Redesigning a minibinder against KhpA, round by round

The target is the RNA-binding protein KhpA, from the Terrabacteria group.

Target sequence: MEQLISYIVKSLVDNPEKVEITTENESEKVVIVRVVVDPSDLGKVIGKGGKIANSIRTIIKSASAKSGRRFIVKISE

Starting minibinder: MSLDEKIEELIDLIAEVAKKSSDGEPGGYHLSEDGNEIVIDANSPPGSPEETKKELRFIFKKMLKRYGDRVEEYIEFFKDIVKENQ

Computed backbone of the complex, before any changes:
Amino acid sequence: MEQLISYIVKSLVDNPEKVEITTENESEKVVIVRVVVDPSDLGKVIGKGGKIANSIRTIIKSASAKSGRRFIVKISE
Amino acid sequence: MSLDEKIEELIDLIAEVAKKSSDGEPGGYHLSEDGNEIVIDANSPPGSPEETKKELRFIFKKMLKRYGDRVEEYIEFFKDIVKENQ
């Protein structure tokens, strides 16, 4: 999951070297993936009207549908 | 198969597998309680199929521009993961 999210986010931002991704298990069934981006890149990961965030969500859902786990991506600067 | 055809095949697969039921909050993203984080919950209900594919095409066009020919490796990697979730 981290590597998939890494490829997507680094394609969207102007500062891919500043992208930091960590994963933590909040519970047996909930996984949090934290993505830190440069402040100037935050809007690029959201996209106009949230359309990029929607795409990221759809991709993550397709990659985790049978895992039995809920993935939550948290993006901050 | 051409790279463009591989990307379209992956987009169709992603959209198909992502249609599985969701049990989270609706919408694409929201802010955390303290307002400092953008939260994307993978269990939130998806949008329309047509909008979903448009958005996916935009993402993969960005990946193609960023990674060039290397994107083919990433497309196969994504496809393998998504197939495991069919």
């Amino acid at each position: 999951m981290e590597q998939l999210i890494s490829y997507i986010v680094k394609s969207l931002v102007d500062n891919p070297e500043k992208v930091e991704i960590t994963t933590e298990n909040e519970s047996e069934k909930v996984v949090i993936v934290r993505v830190v981006v440069d402040p100037s890149d935050l809007g690029k990961v959201i996209g106009k009207g949230g359309k990029i965030a929607n795409s990221i969500r759809t991709i993550i859902k397709s990659a985790s549908a049978k895992s039995g786990r809920r993935f939550i991506v948290k993006i901050s600067e | 198969m051409s790279l463009d055809e591989k990307i379209e095949e992956l987009i169709d697969l992603i959209a198909e597998v992502a249609k599985k039921s969701s049990d989270g909050e609706p919408g694409g993203y929201h802010l955390s309680e303290d307002g400092n984080e953008i939260v994307i919950d993978a269990n939130s209900p998806p949008g329309s199929p047509e909008e979903t594919k448009k958005e996916l095409r935009f993402i993969f066009k960005k990946m193609l521009k960023r990674y060039g020919d290397r994107v083919e490796e990433y497309i196969e990697f994504f496809k393998d993961i998504v197939k495991e979730n069919q």

Every structure and every outcome here is a model's computed opinion of the interface, and none of it was measured in a laboratory.

1. The first baseline was the starting design, and round 1 made three edits, A18R/E55L/F78H. A18, on the binder's first helix, packed against the target's K61 and S62. E55, on the second helix, lay against K51 and made a backbone H-bond to S55. F78, on the third helix, sat among L4, Y7 and I8. The triple edit was far less likely to bind, by the model, so the baseline stayed as it was. The predicted pose was too uncertain to read any new contacts from. One plausible cost is that A18R brought a positive charge towards K61, which is also positive, but the three edits can't be separated.

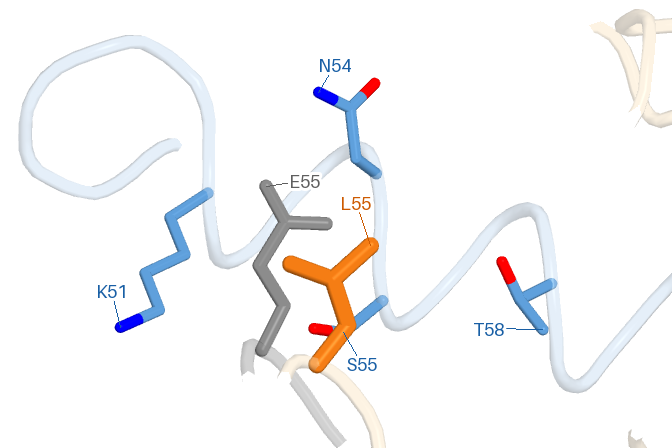
Close-up of E55L, with the old side chain in gray, the new one in orange and the target's K51, N54, S55 and T58 in blue. These views use one predicted model apiece and draw its polar contacts as dashes; some don't hold up in repeat predictions, and the text doesn't count them.

2. Round 2 tried I14L/S21A/E55A. I14, on the first helix, packed on the target's T58, I59 and S62. S21, in the loop after that helix, made a backbone H-bond to K61, and E55 was again the residue beside K51 and S55. This version was expected to reduce affinity by a large margin, and the baseline was kept. Once more there was no trustworthy pose to compare. E55A did remove a negative charge from beside K51, which may have hurt, though nothing here isolates it.

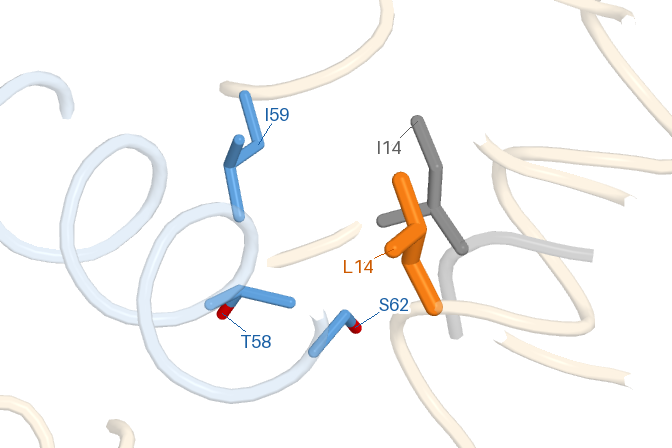
Close-up of I14L, with the target's T58, I59 and S62.

3. Round 3 combined A18Y/I38V/Y67T. A18 touched K61 and S62. I38, on the binder's second strand, packed on the target's L42 and I46 while its backbone paired with I75. Y67, on the second helix, packed on Y7 and S11, and its side chain H-bonded to the backbone of Y7. The combination underperformed the baseline in silico and was dropped. Y18 gained an H-bond to R57 and packed on T58 and K61, and V38 kept all the contacts of I38. T67, however, was left only just near S11. Threonine is much smaller than tyrosine, so lost reach at 67 is a likely part of the cost.

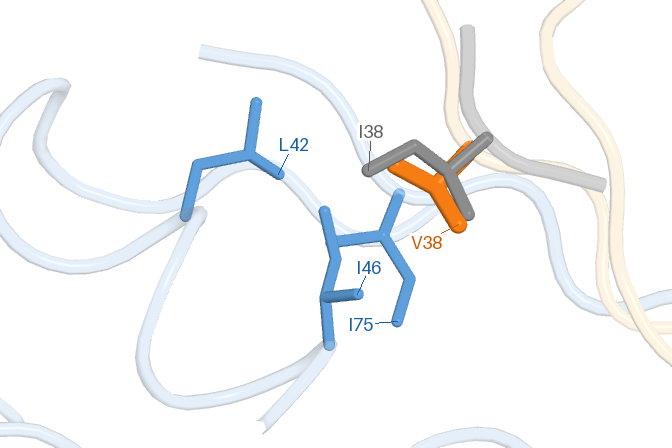
Close-up of I38V, with the target's L42, I46 and I75.

4. Round 4 was N43E/Y67N. N43, in the loop after the second strand, came only slightly into contact with the target's K61 and R70. Y67 had the same contacts with Y7 and S11 as before. By the model, this pair was less likely to bind than the baseline, which stood. E43 did form a salt bridge with R70, as opposite charges should, while N67 kept only an H-bond to S11 and lost Y7 altogether. The new charge pair apparently didn't make up for the smaller, more polar residue at 67.

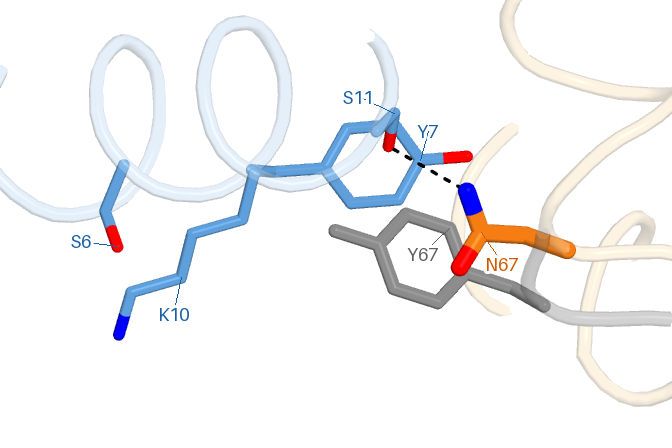
Close-up of Y67N, with the target's S6, Y7, K10 and S11.

5. Round 5 edited three positions, Y29V/N43A/Y67L. Y29, on the binder's first strand, packed on the target's I46, G50 and A53. N43 sat lightly by K61 and R70, and Y67 held Y7 and S11. The triple edit outperformed the baseline in silico and replaced it, so V29, A43 and L67 were carried forward. V29 now packed on A53 and N54, and A43 made a backbone H-bond to K61 while packing on R70. L67 had little more than a brush with S11. Several older contacts were gone, so the contact list doesn't really explain the gain, and no single edit can claim it.

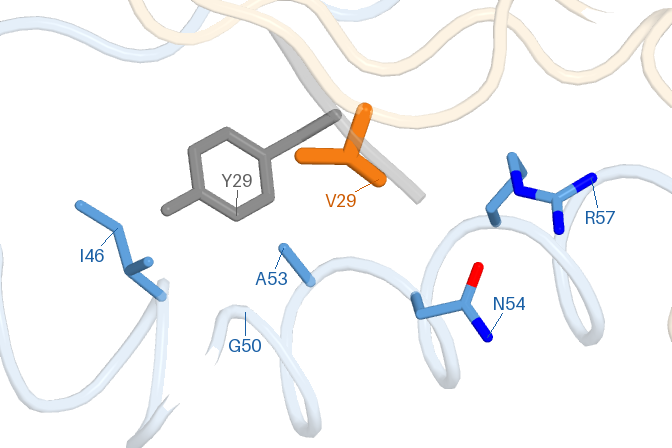
Close-up of Y29V, with the target's I46, G50, A53, N54 and R57.

6. Round 6 returned to the second strand with I38V and added P46L. In the current baseline, I38 packed on I46 and its backbone paired with I75. P46, in the loop before the second helix, packed on K61. This pair was expected to enhance affinity by a wide margin, and it became the new baseline, now with V38 and L46 as well. V38 kept the contacts of I38, while L46 reached T58 as well as K61. Leucine's longer apolar side chain may account for some of the gain, although the two edits were never tested apart.

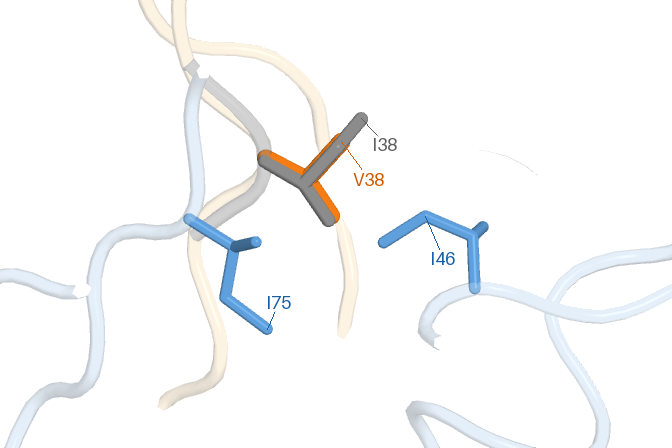
Close-up of I38V, with the target's I46 and I75.

7. Round 7 tried I14V/G28S/D41E. I14 packed on T58, I59 and S62. G28, in the loop before the first strand, was barely in contact with R57. D41, at the end of the second strand, held a salt bridge with the target's R70. The result was far less likely to bind, by the model, and the baseline held. S28 now packed on R57, and E41 kept the salt bridge. V14 kept T58 and I59 but lost S62, as might be expected of a side chain one carbon shorter. That is a small loss for so large a drop, so the contacts explain it only in part.

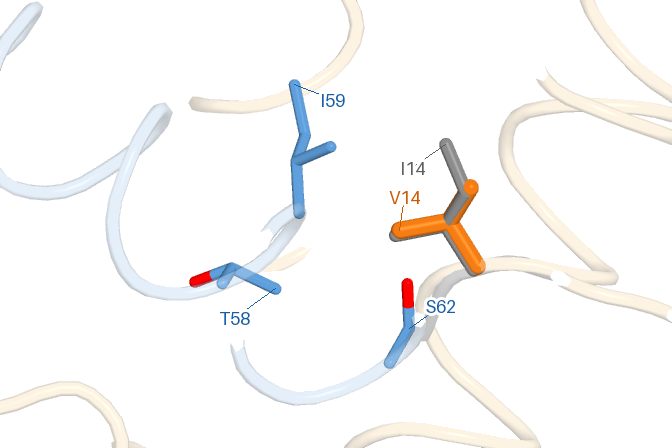
Close-up of I14V, with the target's T58, I59 and S62.

8. Round 8 was A42G/Q86N. A42, just past the second strand, packed on the target's I60 and F71, and its backbone paired with F71. Q86, the binder's last residue, made a backbone H-bond to K66. The pair underperformed badly in silico, and the baseline was unchanged. G42 kept the backbone pairing but no longer packed on I60 or F71, and N86 was only marginally near K66. Glycine has no side chain to pack with, which probably contributed.

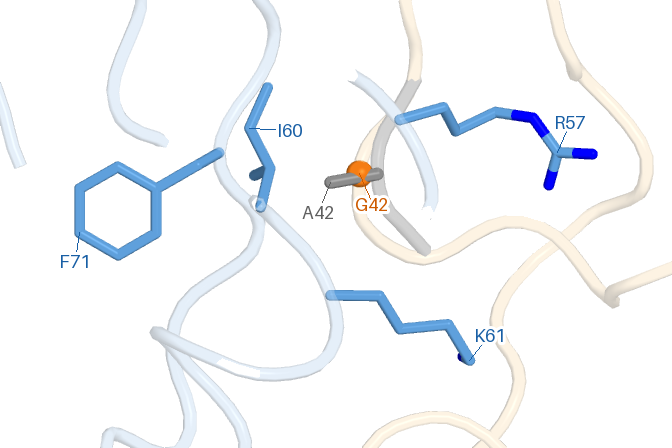
Close-up of A42G, with the target's R57, I60, K61 and F71.

9. Round 9 changed two loop serines, S21Q/S44W. In the baseline, S21 packed on K61 and A65, and S44 made a backbone H-bond to R57. The double edit was expected to reduce affinity sharply, so it went no further. Q21 kept only a faint contact with K61. W44 held its backbone H-bond to R57 and added one to K61, but nearby the salt bridge from the binder's D23 to K61 disappeared, as did the backbone H-bonds from S22 and A43 to K61. Tryptophan is far bulkier than serine and may have disturbed this crowded region.

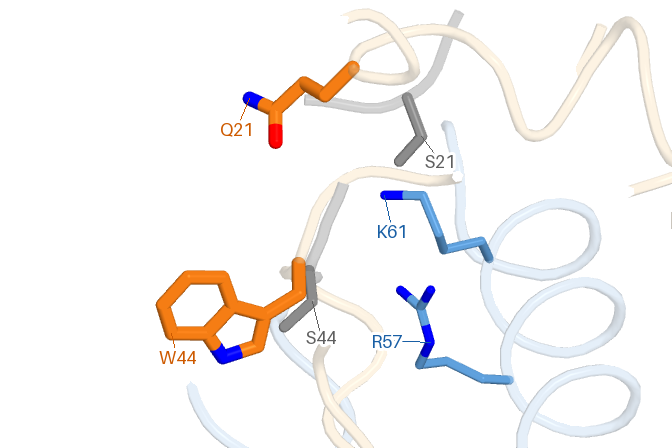
Close-up of S21Q and S44W, with the old binder laid onto the new pose and the target's R57 and K61 shown.

10. Round 10 put new side chains on two recently edited positions, V38M/L46Q. V38 packed on I46 and paired with I75, and L46 packed on T58 and K61. By the model this version was less likely to bind, and the baseline stayed. M38 made the same contacts as V38. Q46 had an H-bond to T58 in place of the leucine's packing. Swapping an apolar side chain for a polar one is a reasonable suspect, but M38 can't be cleared.

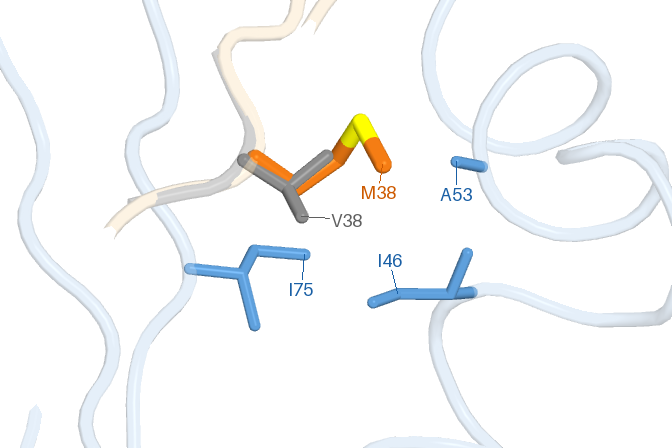
Close-up of V38M, with the target's I46, A53 and I75.

11. Round 11 was A43I/L46M/I81V. A43 combined its backbone H-bond to K61 with packing on R70, L46 covered T58 and K61, and I81, on the third helix, packed on the target's L4 and A63. The set underperformed the baseline in silico and was set aside. Each position gave something up: I43 lost the H-bond to K61, M46 lost T58, and V81 lost L4. Valine is shorter than isoleucine, which fits the loss at 81, but the blame can't be divided.

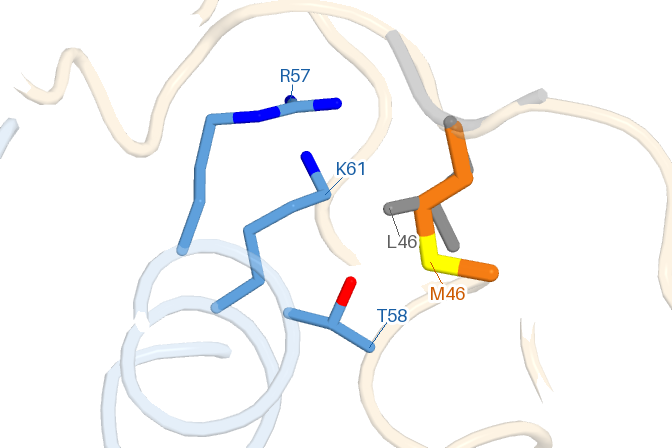
Close-up of L46M, with the target's R57, T58 and K61.

12. Round 12 edited one stretch of the binder, D41E/A43E/P45Q. D41 held its salt bridge with R70, A43 was placed as before, and P45 made a backbone H-bond to R57. Affinity was expected to fall relative to the baseline, which was kept. E43 now formed the salt bridge with R70, while E41 made only loose contact with R57, R70 and F71. Q45 kept its backbone H-bond. It looks as though one acidic partner for R70 was simply exchanged for another, with no net gain.

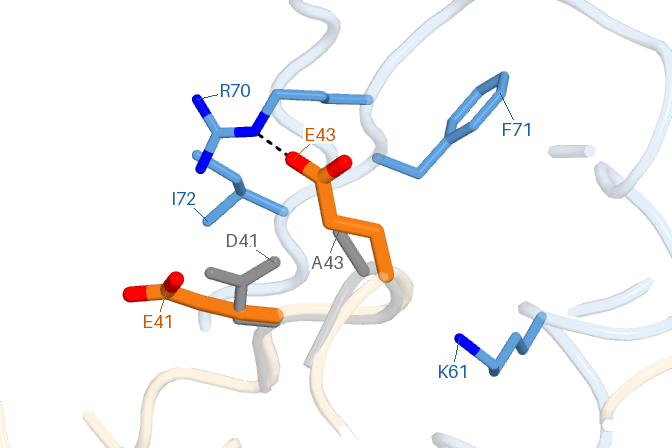
Close-up of A43E and D41E, with the target's K61, R70, F71 and I72.

13. Round 13 was V29Y/I59L, the first edit putting back the starting design's tyrosine. V29 packed on A53 and N54. The binder's I59, on its second helix, packed on the target's L12, I52, S55 and I59. The model rated this pair far less likely to bind, and the baseline remained. Y29 recovered its old contacts with I46, G50 and A53, while L59 lost only the target's I59. Leucine branches differently from isoleucine and may fit this pocket less well, but the contacts alone don't account for such a large drop.

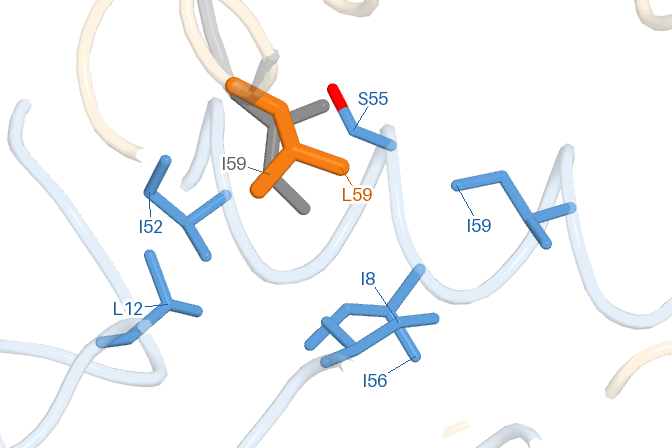
Close-up of I59L, with the target's I8, L12, I52, S55, I56 and I59.

14. Round 14 took on three polar or charged residues, R66N/R70V/E73Q. The binder's R66, on the second helix, formed a salt bridge with D14 and a side-chain H-bond to the backbone of V13. Its R70 was barely within reach of Y7, and its E73 H-bonded to Y7. The triple edit underperformed by a long way in silico and was discarded. N66 moved to Y7 and S11, V70 packed on Y7, and Q73 had no lasting contact. Asparagine carries no charge, so it couldn't replace the salt bridge with D14, a likely share of the loss.

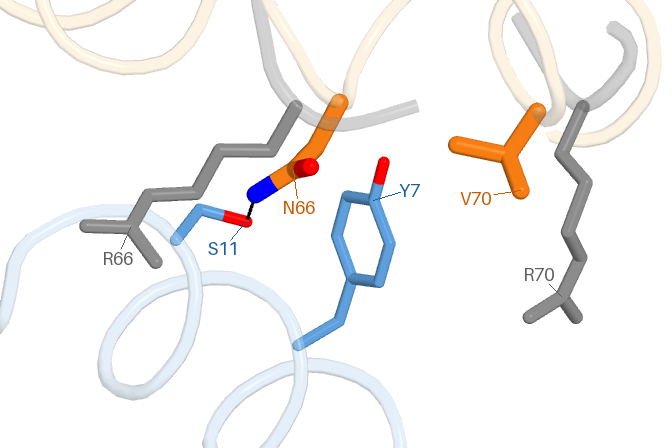
Close-up of R66N and R70V, with the old binder laid onto the new pose and the target's Y7 and S11 shown.

15. Round 15 was F60M/Y74W/I81T. F60, on the second helix, packed on the target's I59. Y74, on the third, packed on Y7, and I81 packed on L4 and A63. A large loss of affinity was expected, and the baseline stood. W74 gained I8 alongside Y7, but M60 had only a weak contact with I59, and T81 had none that lasted. Threonine is smaller and more polar than isoleucine, which suits L4 and A63 poorly.

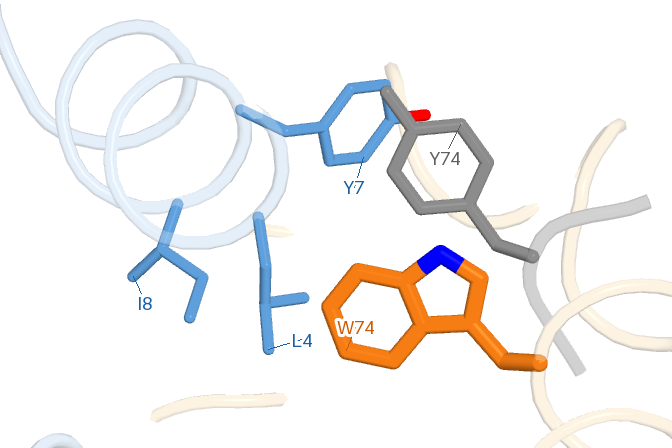
Close-up of Y74W, with the old binder laid onto the new pose and the target's L4, Y7 and I8 shown.

16. Round 16 was V29L/N85H. V29 packed on A53 and N54. N85, near the end of the third helix, used its side chain to H-bond to the backbone of A63, A65 and K66, and it packed on A63, S64 and A65. By the model, the pair was far less likely to bind than the baseline, which was retained. L29 shifted to G50 and A53, and H85 kept contact with A63 alone. Histidine's ring apparently couldn't stand in for asparagine's compact amide, though V29L may share the blame.

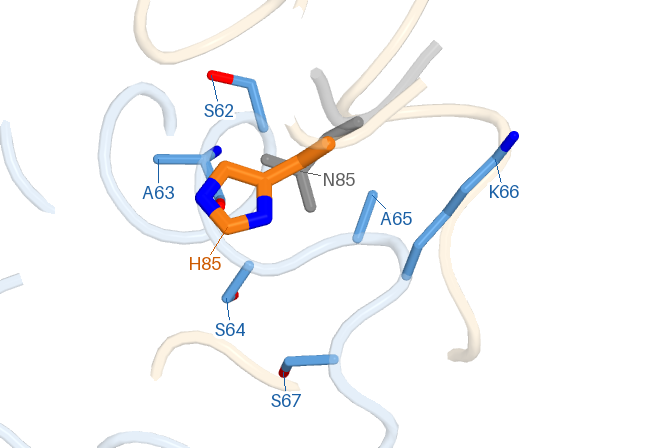
Close-up of N85H, with the target's S62, A63, S64, A65, K66 and S67.

17. Round 17 was I14K/I81G, at two apolar helix positions. I14 packed on T58, I59 and S62, and I81 on L4 and A63. The double edit underperformed drastically in silico, leaving the baseline in place. No pose was reliable enough to show new contacts. A lysine charge placed where isoleucine had packed, along with the loss of the whole side chain at 81, would plausibly weaken an apolar contact.

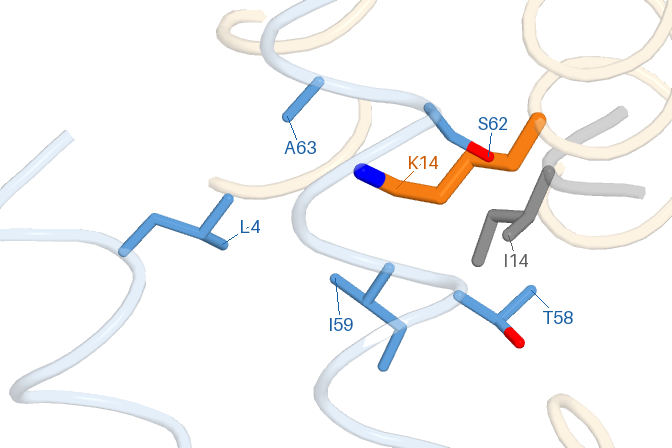
Close-up of I14K, with the target's L4, T58, I59, S62 and A63.

18. Round 18 was I40A/A42F, which shrank one side chain and enlarged another. I40, in the middle of the second strand, packed on the target's A53, R57, V73 and I75, with its backbone paired to V73. A42 packed on I60 and F71 and paired with F71. The swap was expected to reduce affinity greatly, and the baseline was kept. A40 retained only the backbone pairing, while F42 spread over R57, I60, K61, R70 and F71. The added aromatic contact evidently didn't offset the rest, and the loss of I40's bulk is one likely reason.

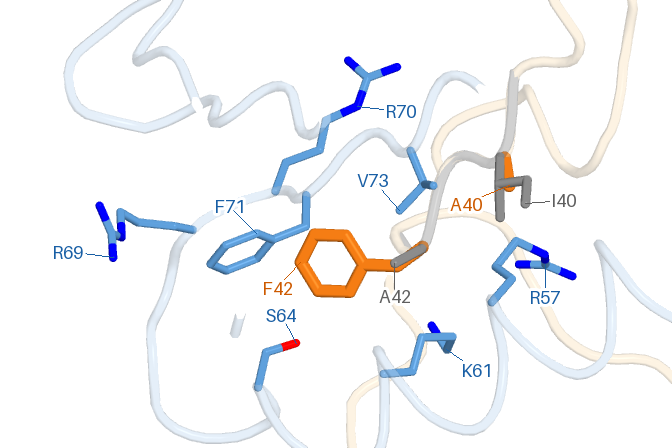
Close-up of A42F and I40A, with the target's R57, K61, S64, R69, R70, F71 and V73.

The best design overall was the one from round 6, which carries Y29V, I38V, N43A, P46L and Y67L. The model rated it far more likely to bind than the starting design.

Final design: MSLDEKIEELIDLIAEVAKKSSDGEPGGVHLSEDGNEVVIDAASPLGSPEETKKELRFIFKKMLKRLGDRVEEYIEFFKDIVKENQ

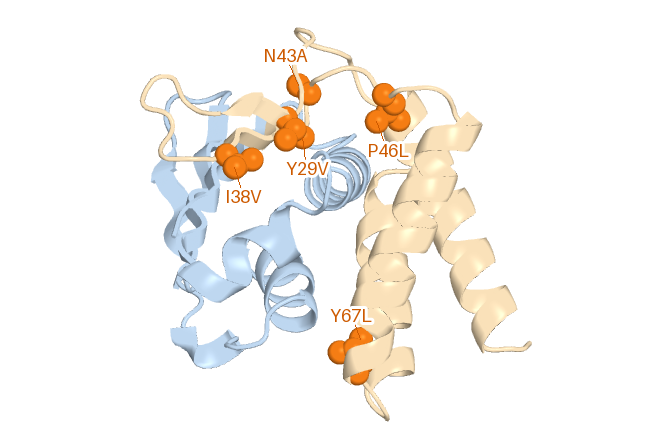
The whole final complex, with the target in pale blue, the binder in pale orange and the side chains that differ from the start as orange spheres.

What does this target want from a binder? The predictions favor apolar side chains on the helices. I14, I59 and I81 face an apolar stretch of KhpA that includes L4, L12, I59 and A63, and every substitution tried at these positions came in a losing set, even the mild ones. On the second strand, the backbone pairs with the target's F71, V73 and I75. There the predictions favor isoleucine at 40 and alanine at 42, where both glycine and phenylalanine were in losing sets. Valine at 38 is acceptable, having appeared in one losing set and one winning set.

Around the target's basic K61 and R70, the favored pattern is D41 and D23 as acidic partners, a small alanine at 43 and leucine at 46. More acid wasn't better: glutamate at 43 gained a salt bridge with R70 in both of its rounds, and both sets lost. On the binder's other helices, R66 suits the acidic D14, and N85 suits the backbone around A63 to K66, though each was tested only alongside other edits.

The predictions warn against charge or lost bulk at the apolar helix positions, and against large residues in the loops near K61. Position 67 favored leucine over threonine and asparagine, and 29 favored valine over tyrosine and leucine, but always with other edits present. Those preferences, like the large gain from I38V/P46L, are best retested one edit at a time.